The target was an ArnR1-like winged helix-turn-helix domain-containing protein from a Candidatus Bathyarchaeota archaeon, with the sequence: MKRRRVDLNFAKIVLAELERYGPLGRTQLEKRALIKDGSRATRARFDGILQFLKEHGYVEKASAERRAPYRITGKGRRFLEAL

The starting binder was a 124-residue nanobody (VHH): QVQLVESGGGLVQAGDSLTLSCAASGRISGILVMGWFRQHPGKEREFVASIFRRDGVTYYADSVKGRFTISRDDVKNMVYLQMNSLKPEDTAVYYCAALKIRRSGGSMTVDVYWGQGTQVTVSS

In silico complex, binder last:
């Protein structure tokens, strides 16, 4: 099976922003995380990290609405703590 | 390298139970989280259950809470998924996954390892 390598420094920033300020819409979350990272991360880099966090259950939509903001899950808080 | 091998899938009837097993081998030190994911036909892979290695704390997707139980055997490096009260909606390929953390200087990454998957089919 294919291995996937994920940048945890950036993932940690995304999770921390949601823990402190969530729930947040996608655009607001991206803006906040990019500012904190201090890198020139692109939308594609943010998209990849967000997809990883959603797929693994660390982040979820706050409601069933299509444009619902994101929030950190209990699993996400545990993951963040272990980092 | 970490190798993950799932087993235990099959065809069952709605209401039945099934136990999936995942054997981990290779360079397994540094694994932070192990778990189960599933992929329905035409859909993205979704989280099902996970267990943190350090303290054994478990998490479940809402769709399986109360029906599925993840457990482990640290001596054998096995992770299990007990699936009870199966529904046709549980039909999917189930994958074992392991997240192995890597630290180097100020850099921190995780490698995500996947098994080959095991098919679970629940007929009504």
């Amino acid at each position: 099976m294919k291995r996937r390598r994920v940048d945890l420094n950036f993932a940690k920033i995304v999770l921390a922003e949601l823990e402190r300020y969530g729930p947040l819409g996608r655009t607001q979350l991206e803006k906040r995380a990019l500012i904190k990272d201090g890198s020139r991360a692109t939308r594609a880099r943010f998209d990849g990290i967000l997809q990883f966090l959603k797929e693994h259950g660390y982040v979820e939509k706050a409601s069933a609405e299509r444009r619902a903001p994101y929030r950190i899950t209990g699993k996400g808080r545990r993951f963040l703590e272990a980092l | 390298q970490v190798q993950l091998v799932e087993s235990g899938g099959g065809l069952v009837q709605a209401g039945d139970s099934l136990t999936l097993s995942c054997a981990a081998s290779g360079r397994i030190s540094g694994i932070l989280v192990m778990g189960w994911f599933r992929q329905h036909p035409g859909k993205e892979r979704e989280f099902v259950a996970s267990i943190f290695r350090r303290d054994g704390v478990t998490y479940y997707a809402d769709s399986v809470k109360g029906r599925f139980t993840i457990s482990r055997d640290d001596v054998k490096n096995m992770v299990y998924l007990q699936m009870n009260s199966l529904k046709p909606e549980d039909t999917a390929v189930y994958y074992c996954a392991a997240l192995k953390i890597r630290r180097s200087g100020g850099s921190m990454t995780v490698d995500v390892y996947w098994g080959q998957g095991t098919q679970v089919t629940v007929s009504s």

The site combined the target's N-terminal segment, Arg3 to Asn9, with a largely helical surface spanning Phe52 to Tyr58 and Gly74 to Leu83. In the binder's CDR3, Met108, Val110 and Val112 paired backbone to backbone with target Leu8, Val6 and Arg4. CDR2 covered target Lys75 and Arg78, CDR1 reached target Phe79 and Ala82, and framework aromatics lay against target Glu55, His56 and Lys75. Numbering is sequential along each chain and follows no antibody scheme. All structures and binding outcomes described here were predicted computationally, and none was measured in an experiment.

Candidate 1 changed serine 107 to leucine in CDR3, and computed binding was essentially unchanged. Both side chains only grazed target Asn9, so the added hydrophobic bulk probably found little to bury itself against. The starting design remained the current lead.

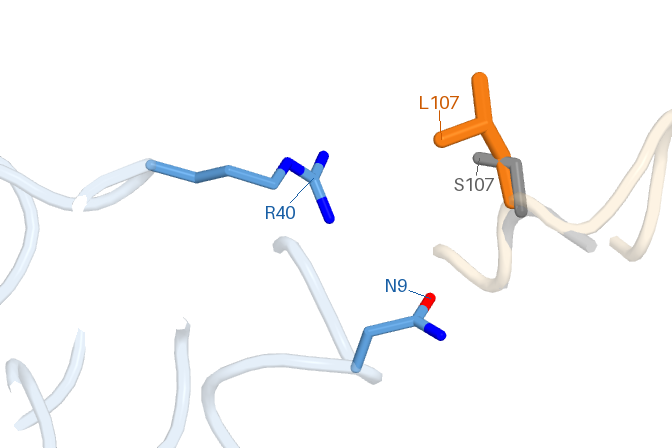
Serine 107 to leucine is shown near target Asn9 and Arg40, with the old side chain gray, the new one orange and target residues blue. These views use one predicted model apiece and draw its polar contacts as dashes; the text goes by what most predictions agree on, which may be fewer bonds.

Candidate 2, arginine 103 to lysine in CDR3, was level with the current lead by the score and was not kept. The arginine had made marginal contact with target Leu83, and the lysine had no consistent partner. Conserving the charge at so loosely engaged a position apparently changed little.

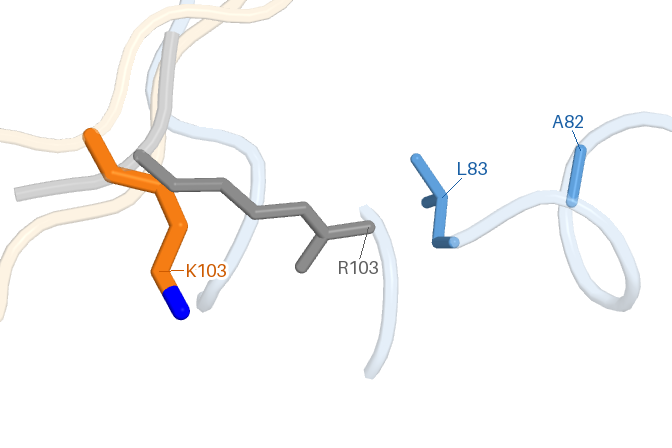
Arginine 103 to lysine is shown near target Ala82 and Leu83.

Candidate 3 combined serine 50 to phenylalanine in CDR2 with arginine 102 to tyrosine in CDR3, and it underperformed severely in silico. Binder Ser50 had hydrogen-bonded to target Lys75, while binder Arg102 lay near the like-charged target Arg5. The new complex could not be modelled reliably, and the pair was discarded. A phenyl ring cannot supply the serine's hydrogen bond and may have crowded the lysine, but neither substitution was tested alone.

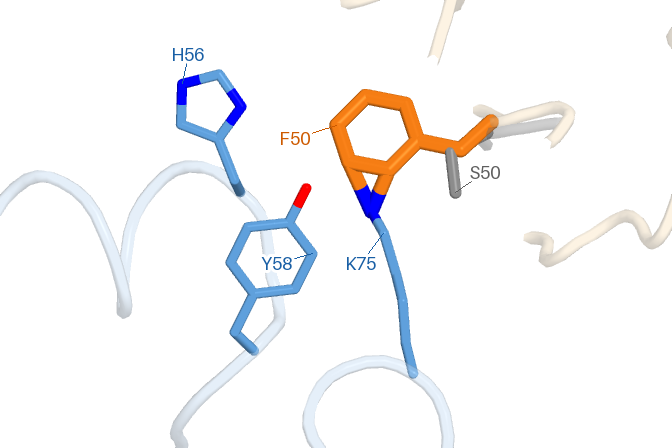
Serine 50 to phenylalanine is shown with target His56, Tyr58 and Lys75.

Candidate 4 changed isoleucine 101 to leucine and threonine 109 to serine, both in CDR3, and computed binding went up. Binder Ile101 had rested on target Leu8, whereas the leucine only brushed target Leu8 and Leu83. The serine kept the threonine's packing against target Arg5 but not against Val6. A backbone hydrogen bond to target Asn9 shifted from binder Gly106 to Met108. The lighter packing did not explain the gain, although removing β-branched side chains may have let the loop settle differently. Both substitutions passed into the current lead.

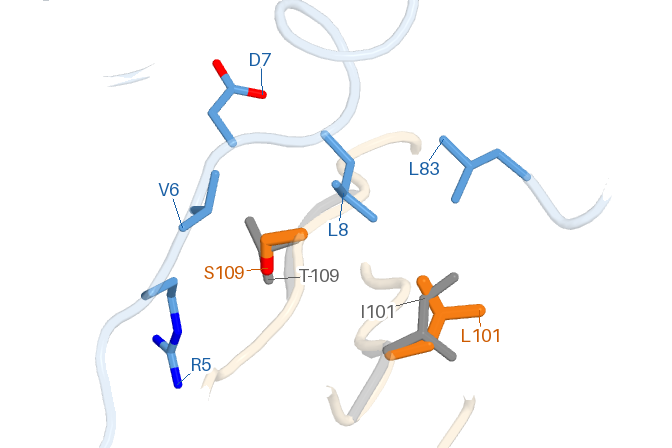
Isoleucine 101 to leucine and threonine 109 to serine are shown with target Arg5, Val6, Asp7, Leu8 and Leu83.

Candidate 5 paired leucine 32 to tyrosine in CDR1 with tyrosine 113 to asparagine in CDR3 and was computed to be highly unfavorable. Where the leucine had skimmed target Phe79, the new tyrosine packed against it and hydrogen-bonded to target Tyr58. Binder Asn113 preserved the contact with target Arg3. However, binder Ser50, Phe52 and Leu99 lost packing against target Lys75, Phe79 and Tyr58, respectively. The larger ring may have displaced its neighbours, though the asparagine could also have contributed. Neither change was retained.

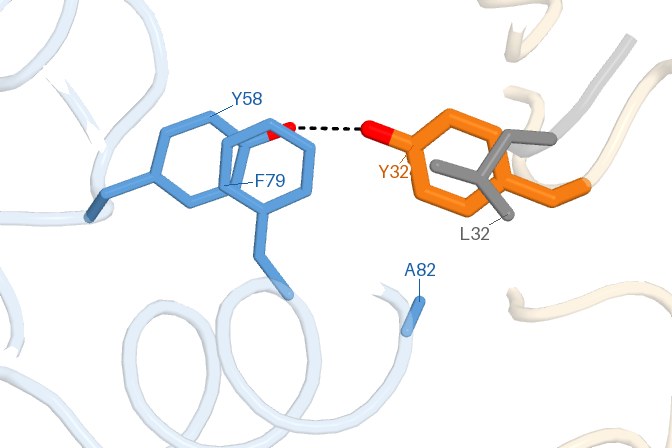
Leucine 32 to tyrosine is shown with target Tyr58, Phe79 and Ala82.

In candidate 6, aspartate 55 to glutamine in CDR2 left computed binding about where it was. A salt bridge with target Arg78 gave way to a glancing contact, while binder Tyr59 gained a hydrogen bond to the same arginine, perhaps in compensation. The current lead kept its aspartate.

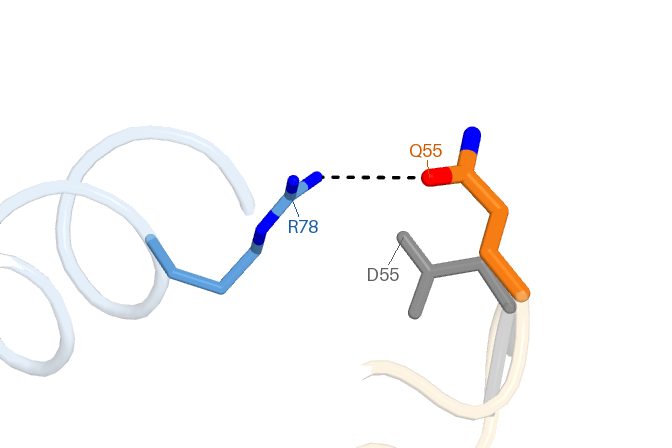
Aspartate 55 to glutamine is shown beside target Arg78.

Candidate 7, methionine 108 to isoleucine in CDR3, outperformed the current lead in silico and replaced it. Like the methionine, the isoleucine made backbone hydrogen bonds to target Leu8 and Asn9 and nestled against target Leu8 and Leu83. Elsewhere, binder Glu44 gained a hydrogen bond to target Gln51, and binder Val110 lost packing against target Val6. With the contacts at position 108 unchanged, one plausible explanation was that isoleucine, being less flexible and more inclined to form strands, held the same arrangement at lower cost.

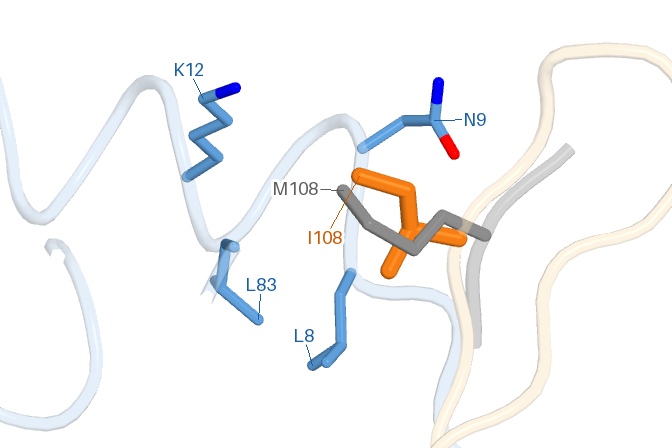
Methionine 108 to isoleucine is shown with target Leu8, Asn9, Lys12 and Leu83.

Candidate 8 carried serine 50 to glutamine in CDR2 and aspartate 111 to tyrosine in CDR3, and it was far inferior by the score. The glutamine still hydrogen-bonded to target Lys75. The tyrosine lay against target Arg3 and Arg5 but could not reproduce the aspartate's salt bridges with them. Binder Phe47 also lost its backbone hydrogen bond with target Glu55. Removing a negative charge beside a basic strand was a likely cost, although extra bulk at position 50 may have mattered too. The pair was dropped.

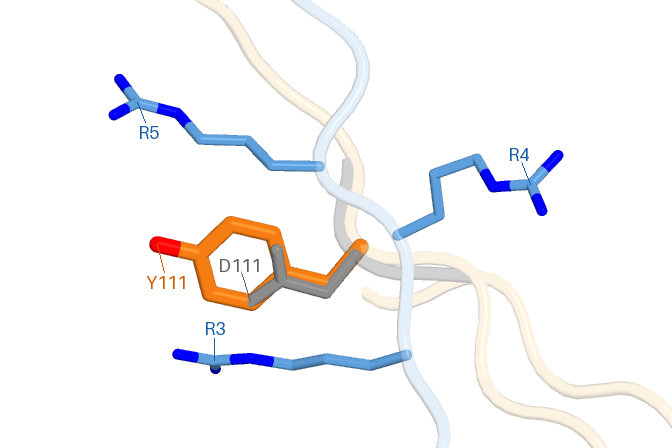
Aspartate 111 to tyrosine is shown with target Arg3, Arg4 and Arg5.

Candidate 9 changed tyrosine 113 to aspartate in CDR3 and was computed to be roughly neutral. Either residue rested against target Arg3, and the aspartate formed no salt bridge despite its complementary charge. The aromatic ring thus seemed dispensable, but the current lead stayed as it was.

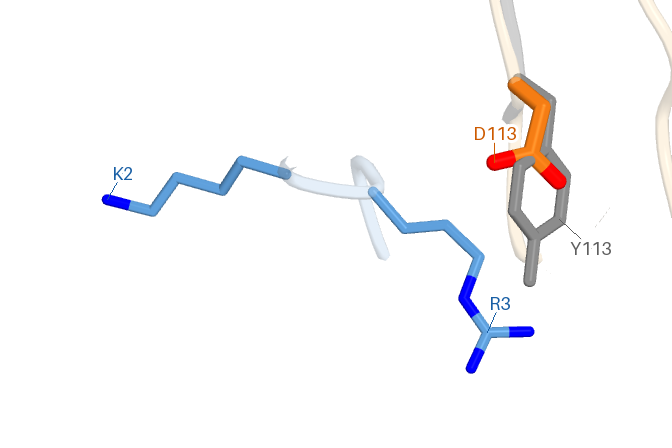
Tyrosine 113 to aspartate is shown near target Lys2 and Arg3.

Candidate 10 introduced leucine 99 to valine and tyrosine 113 to arginine, both in CDR3, and computed binding went down sharply. Binder Leu99 had sat among target His56, Tyr58 and Phe79, and binder Tyr113 against target Arg3. No dependable binding arrangement emerged for the variant, which was set aside. Valine may have been too short to reach the aromatic cluster, arginine may have been repelled by the target's basic N-terminus, or both.

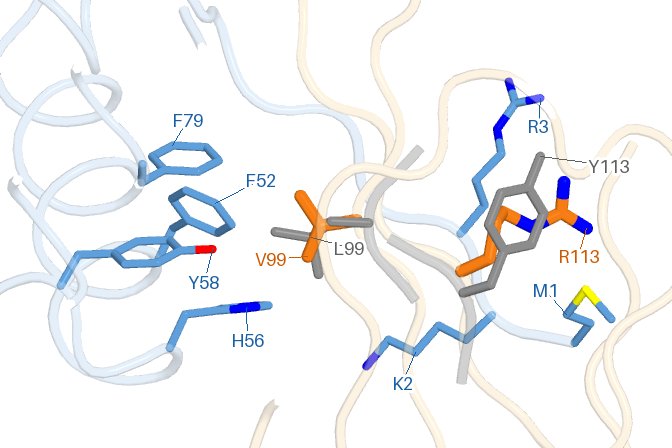
Leucine 99 to valine and tyrosine 113 to arginine are shown with target residues including Arg3, Phe52, His56, Tyr58 and Phe79.

Candidate 11, valine 110 to alanine in CDR3, was superior by the score and became the current lead. The alanine retained both the backbone pairing with target Val6 and the packing against target Leu8, while binder Leu99 lost its packing against target His56. No new contact accounted for the improvement. A methyl group was apparently sufficient here and may have let the paired strands fit more easily.

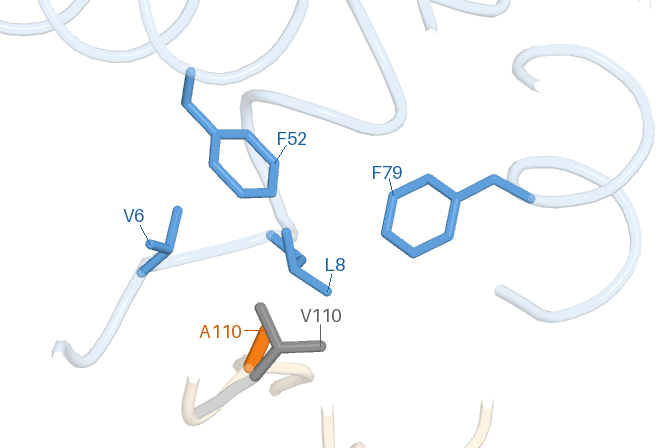
Valine 110 to alanine is shown with target Val6, Leu8, Phe52 and Phe79.

Candidate 12 changed serine 29 to proline in CDR1 and performed much like the current lead in silico. Neither residue engaged the target persistently, which probably explained why a more rigid backbone was tolerated, even though binder Phe52 lost packing against target Phe79. The proline was not carried forward.

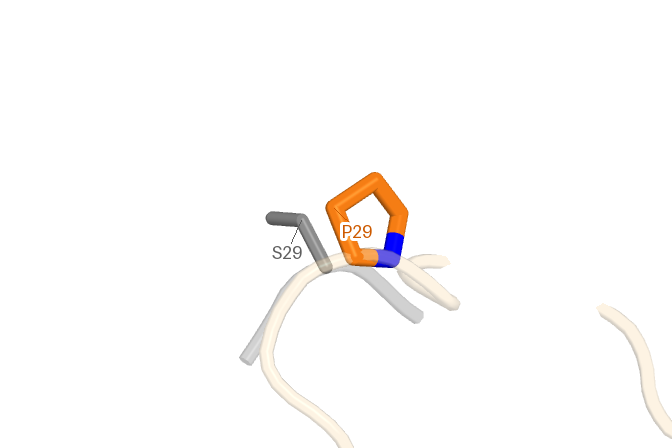
Serine 29 to proline is shown with no target residue near enough to be drawn.

In candidate 13, leucine 32 to tryptophan in CDR1 was computed to be strongly unfavorable and was rejected. The indole kept the leucine's contacts with target Phe79 and Ala82 and extended to target Leu83, against which binder Ile108 no longer packed. As with tyrosine at this position, a large aromatic residue gained contacts while another part of the binder lost them, suggesting competition for limited space.

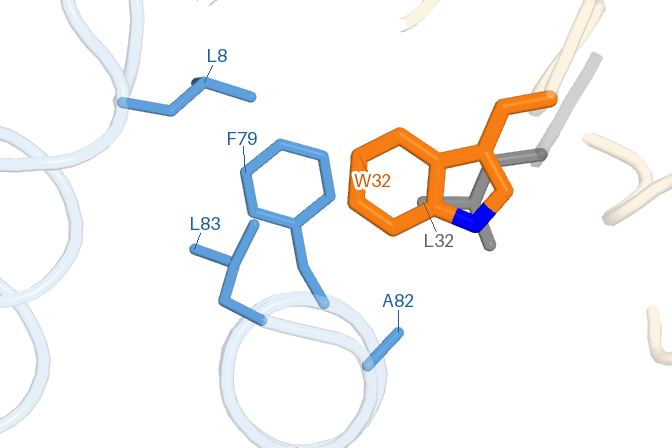
Leucine 32 to tryptophan is shown with target Leu8, Phe79, Ala82 and Leu83.

Candidate 14 joined serine 109 to asparagine with valine 112 to tryptophan, both in CDR3, and it underperformed by a wide margin in silico. Binder Ser109 had only skirted target Arg5 to Leu8, whereas binder Val112 paired with the backbone of target Arg4 and leaned on target His56. The variant could not be placed on the target with confidence and was not kept. Tryptophan may have pried the strands apart, but its effect was not separated from that of the asparagine.

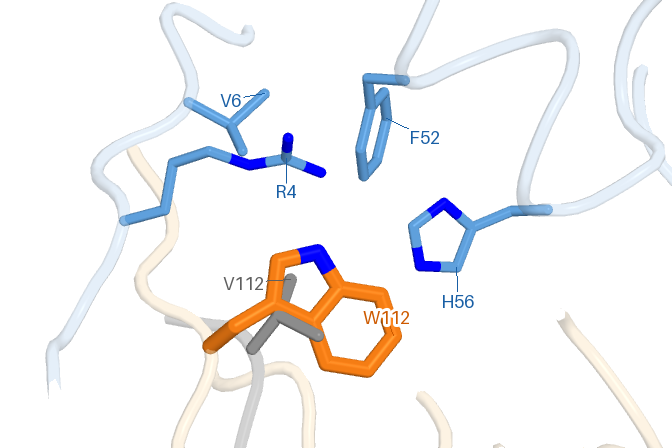
Valine 112 to tryptophan is shown with target Arg4, Val6, Phe52 and His56.

Candidate 15 changed arginine 102 to isoleucine in CDR3, and computed binding held about steady. The arginine had packed against target Arg5 despite their shared charge, while the isoleucine scarcely reached it. Relief of repulsion and loss of packing may have cancelled out. The arginine stayed in the current lead.

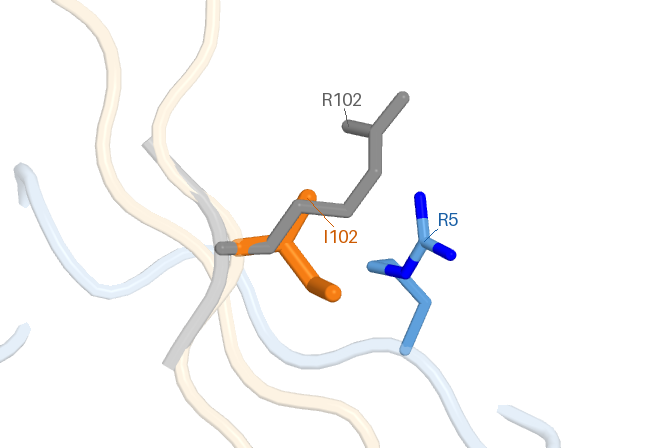
Arginine 102 to isoleucine is shown beside target Arg5.

Candidate 16 combined serine 109 to threonine with alanine 110 to leucine in CDR3 and was markedly inferior by the score. The restored threonine packed against target Arg5. The leucine kept the alanine's contacts and also reached target Phe52 and Phe79, but binder Leu99 lost packing against target Phe52, and binder Phe47 lost its backbone bond with target Glu55. Overfilling at position 110 would fit the earlier advantage of alanine over valine, although the threonine may have shared responsibility. Neither substitution was adopted.

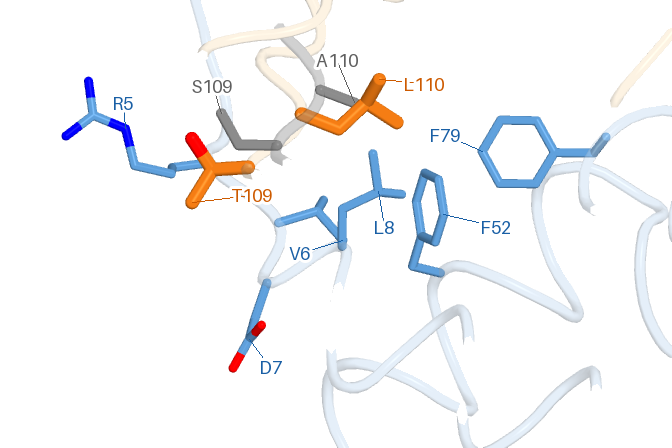
Serine 109 to threonine and alanine 110 to leucine are shown with target Arg5, Val6, Asp7, Leu8, Phe52 and Phe79.

The best design overall was candidate 11, which carried isoleucine 101 to leucine, methionine 108 to isoleucine, threonine 109 to serine and valine 110 to alanine. It far outperformed the starting nanobody in silico, and its interface was predicted with confidence. Its sequence was: QVQLVESGGGLVQAGDSLTLSCAASGRISGILVMGWFRQHPGKEREFVASIFRRDGVTYYADSVKGRFTISRDDVKNMVYLQMNSLKPEDTAVYYCAALKLRRSGGSISADVYWGQGTQVTVSS

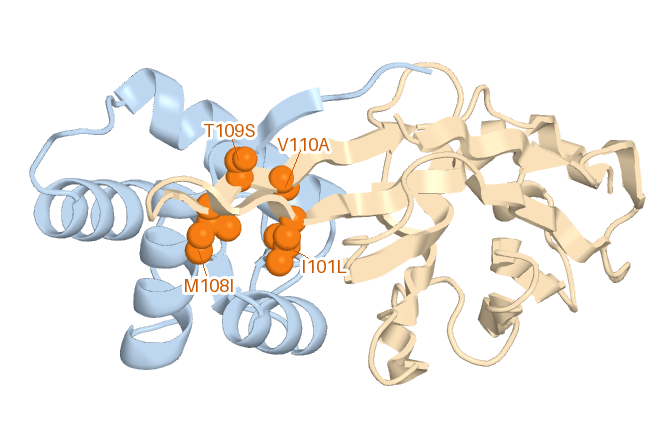
The whole final complex is shown with the target pale blue, the binder pale orange and the side chains that differ from the start as orange spheres.

Taken together, the predictions favored a binder whose CDR3 paired with the backbone of target Leu8, Val6 and Arg4 through compact hydrophobic residues: isoleucine at 108, alanine at 110 and valine at 112. Leucine at binder position 101 and serine at 109 were favored as a pair. The preferred model also kept binder Asp111 opposite target Arg5, Leu99 against target Phe52 and Phe79, and a small serine at 50 beside target Lys75, although these positions were varied only in double substitutions. Binder Phe52 and Tyr59 covered target Lys75 and Arg78, and framework Phe37 and Phe47 met target Glu55 and His56, but none of these aromatics was varied. Binder positions 29, 55, 102, 103, 107 and 113 each tolerated the single substitution tried. The predictions argued against large aromatics at binder position 32, where leucine sufficed. Less directly, they also argued against bulk at 50, 110 or 112, loss of the acid at 111, and a shorter residue at 99 combined with a positive charge at 113. Computed binding was best served by modest side chains that preserved the strand pairing and left room for their neighbours.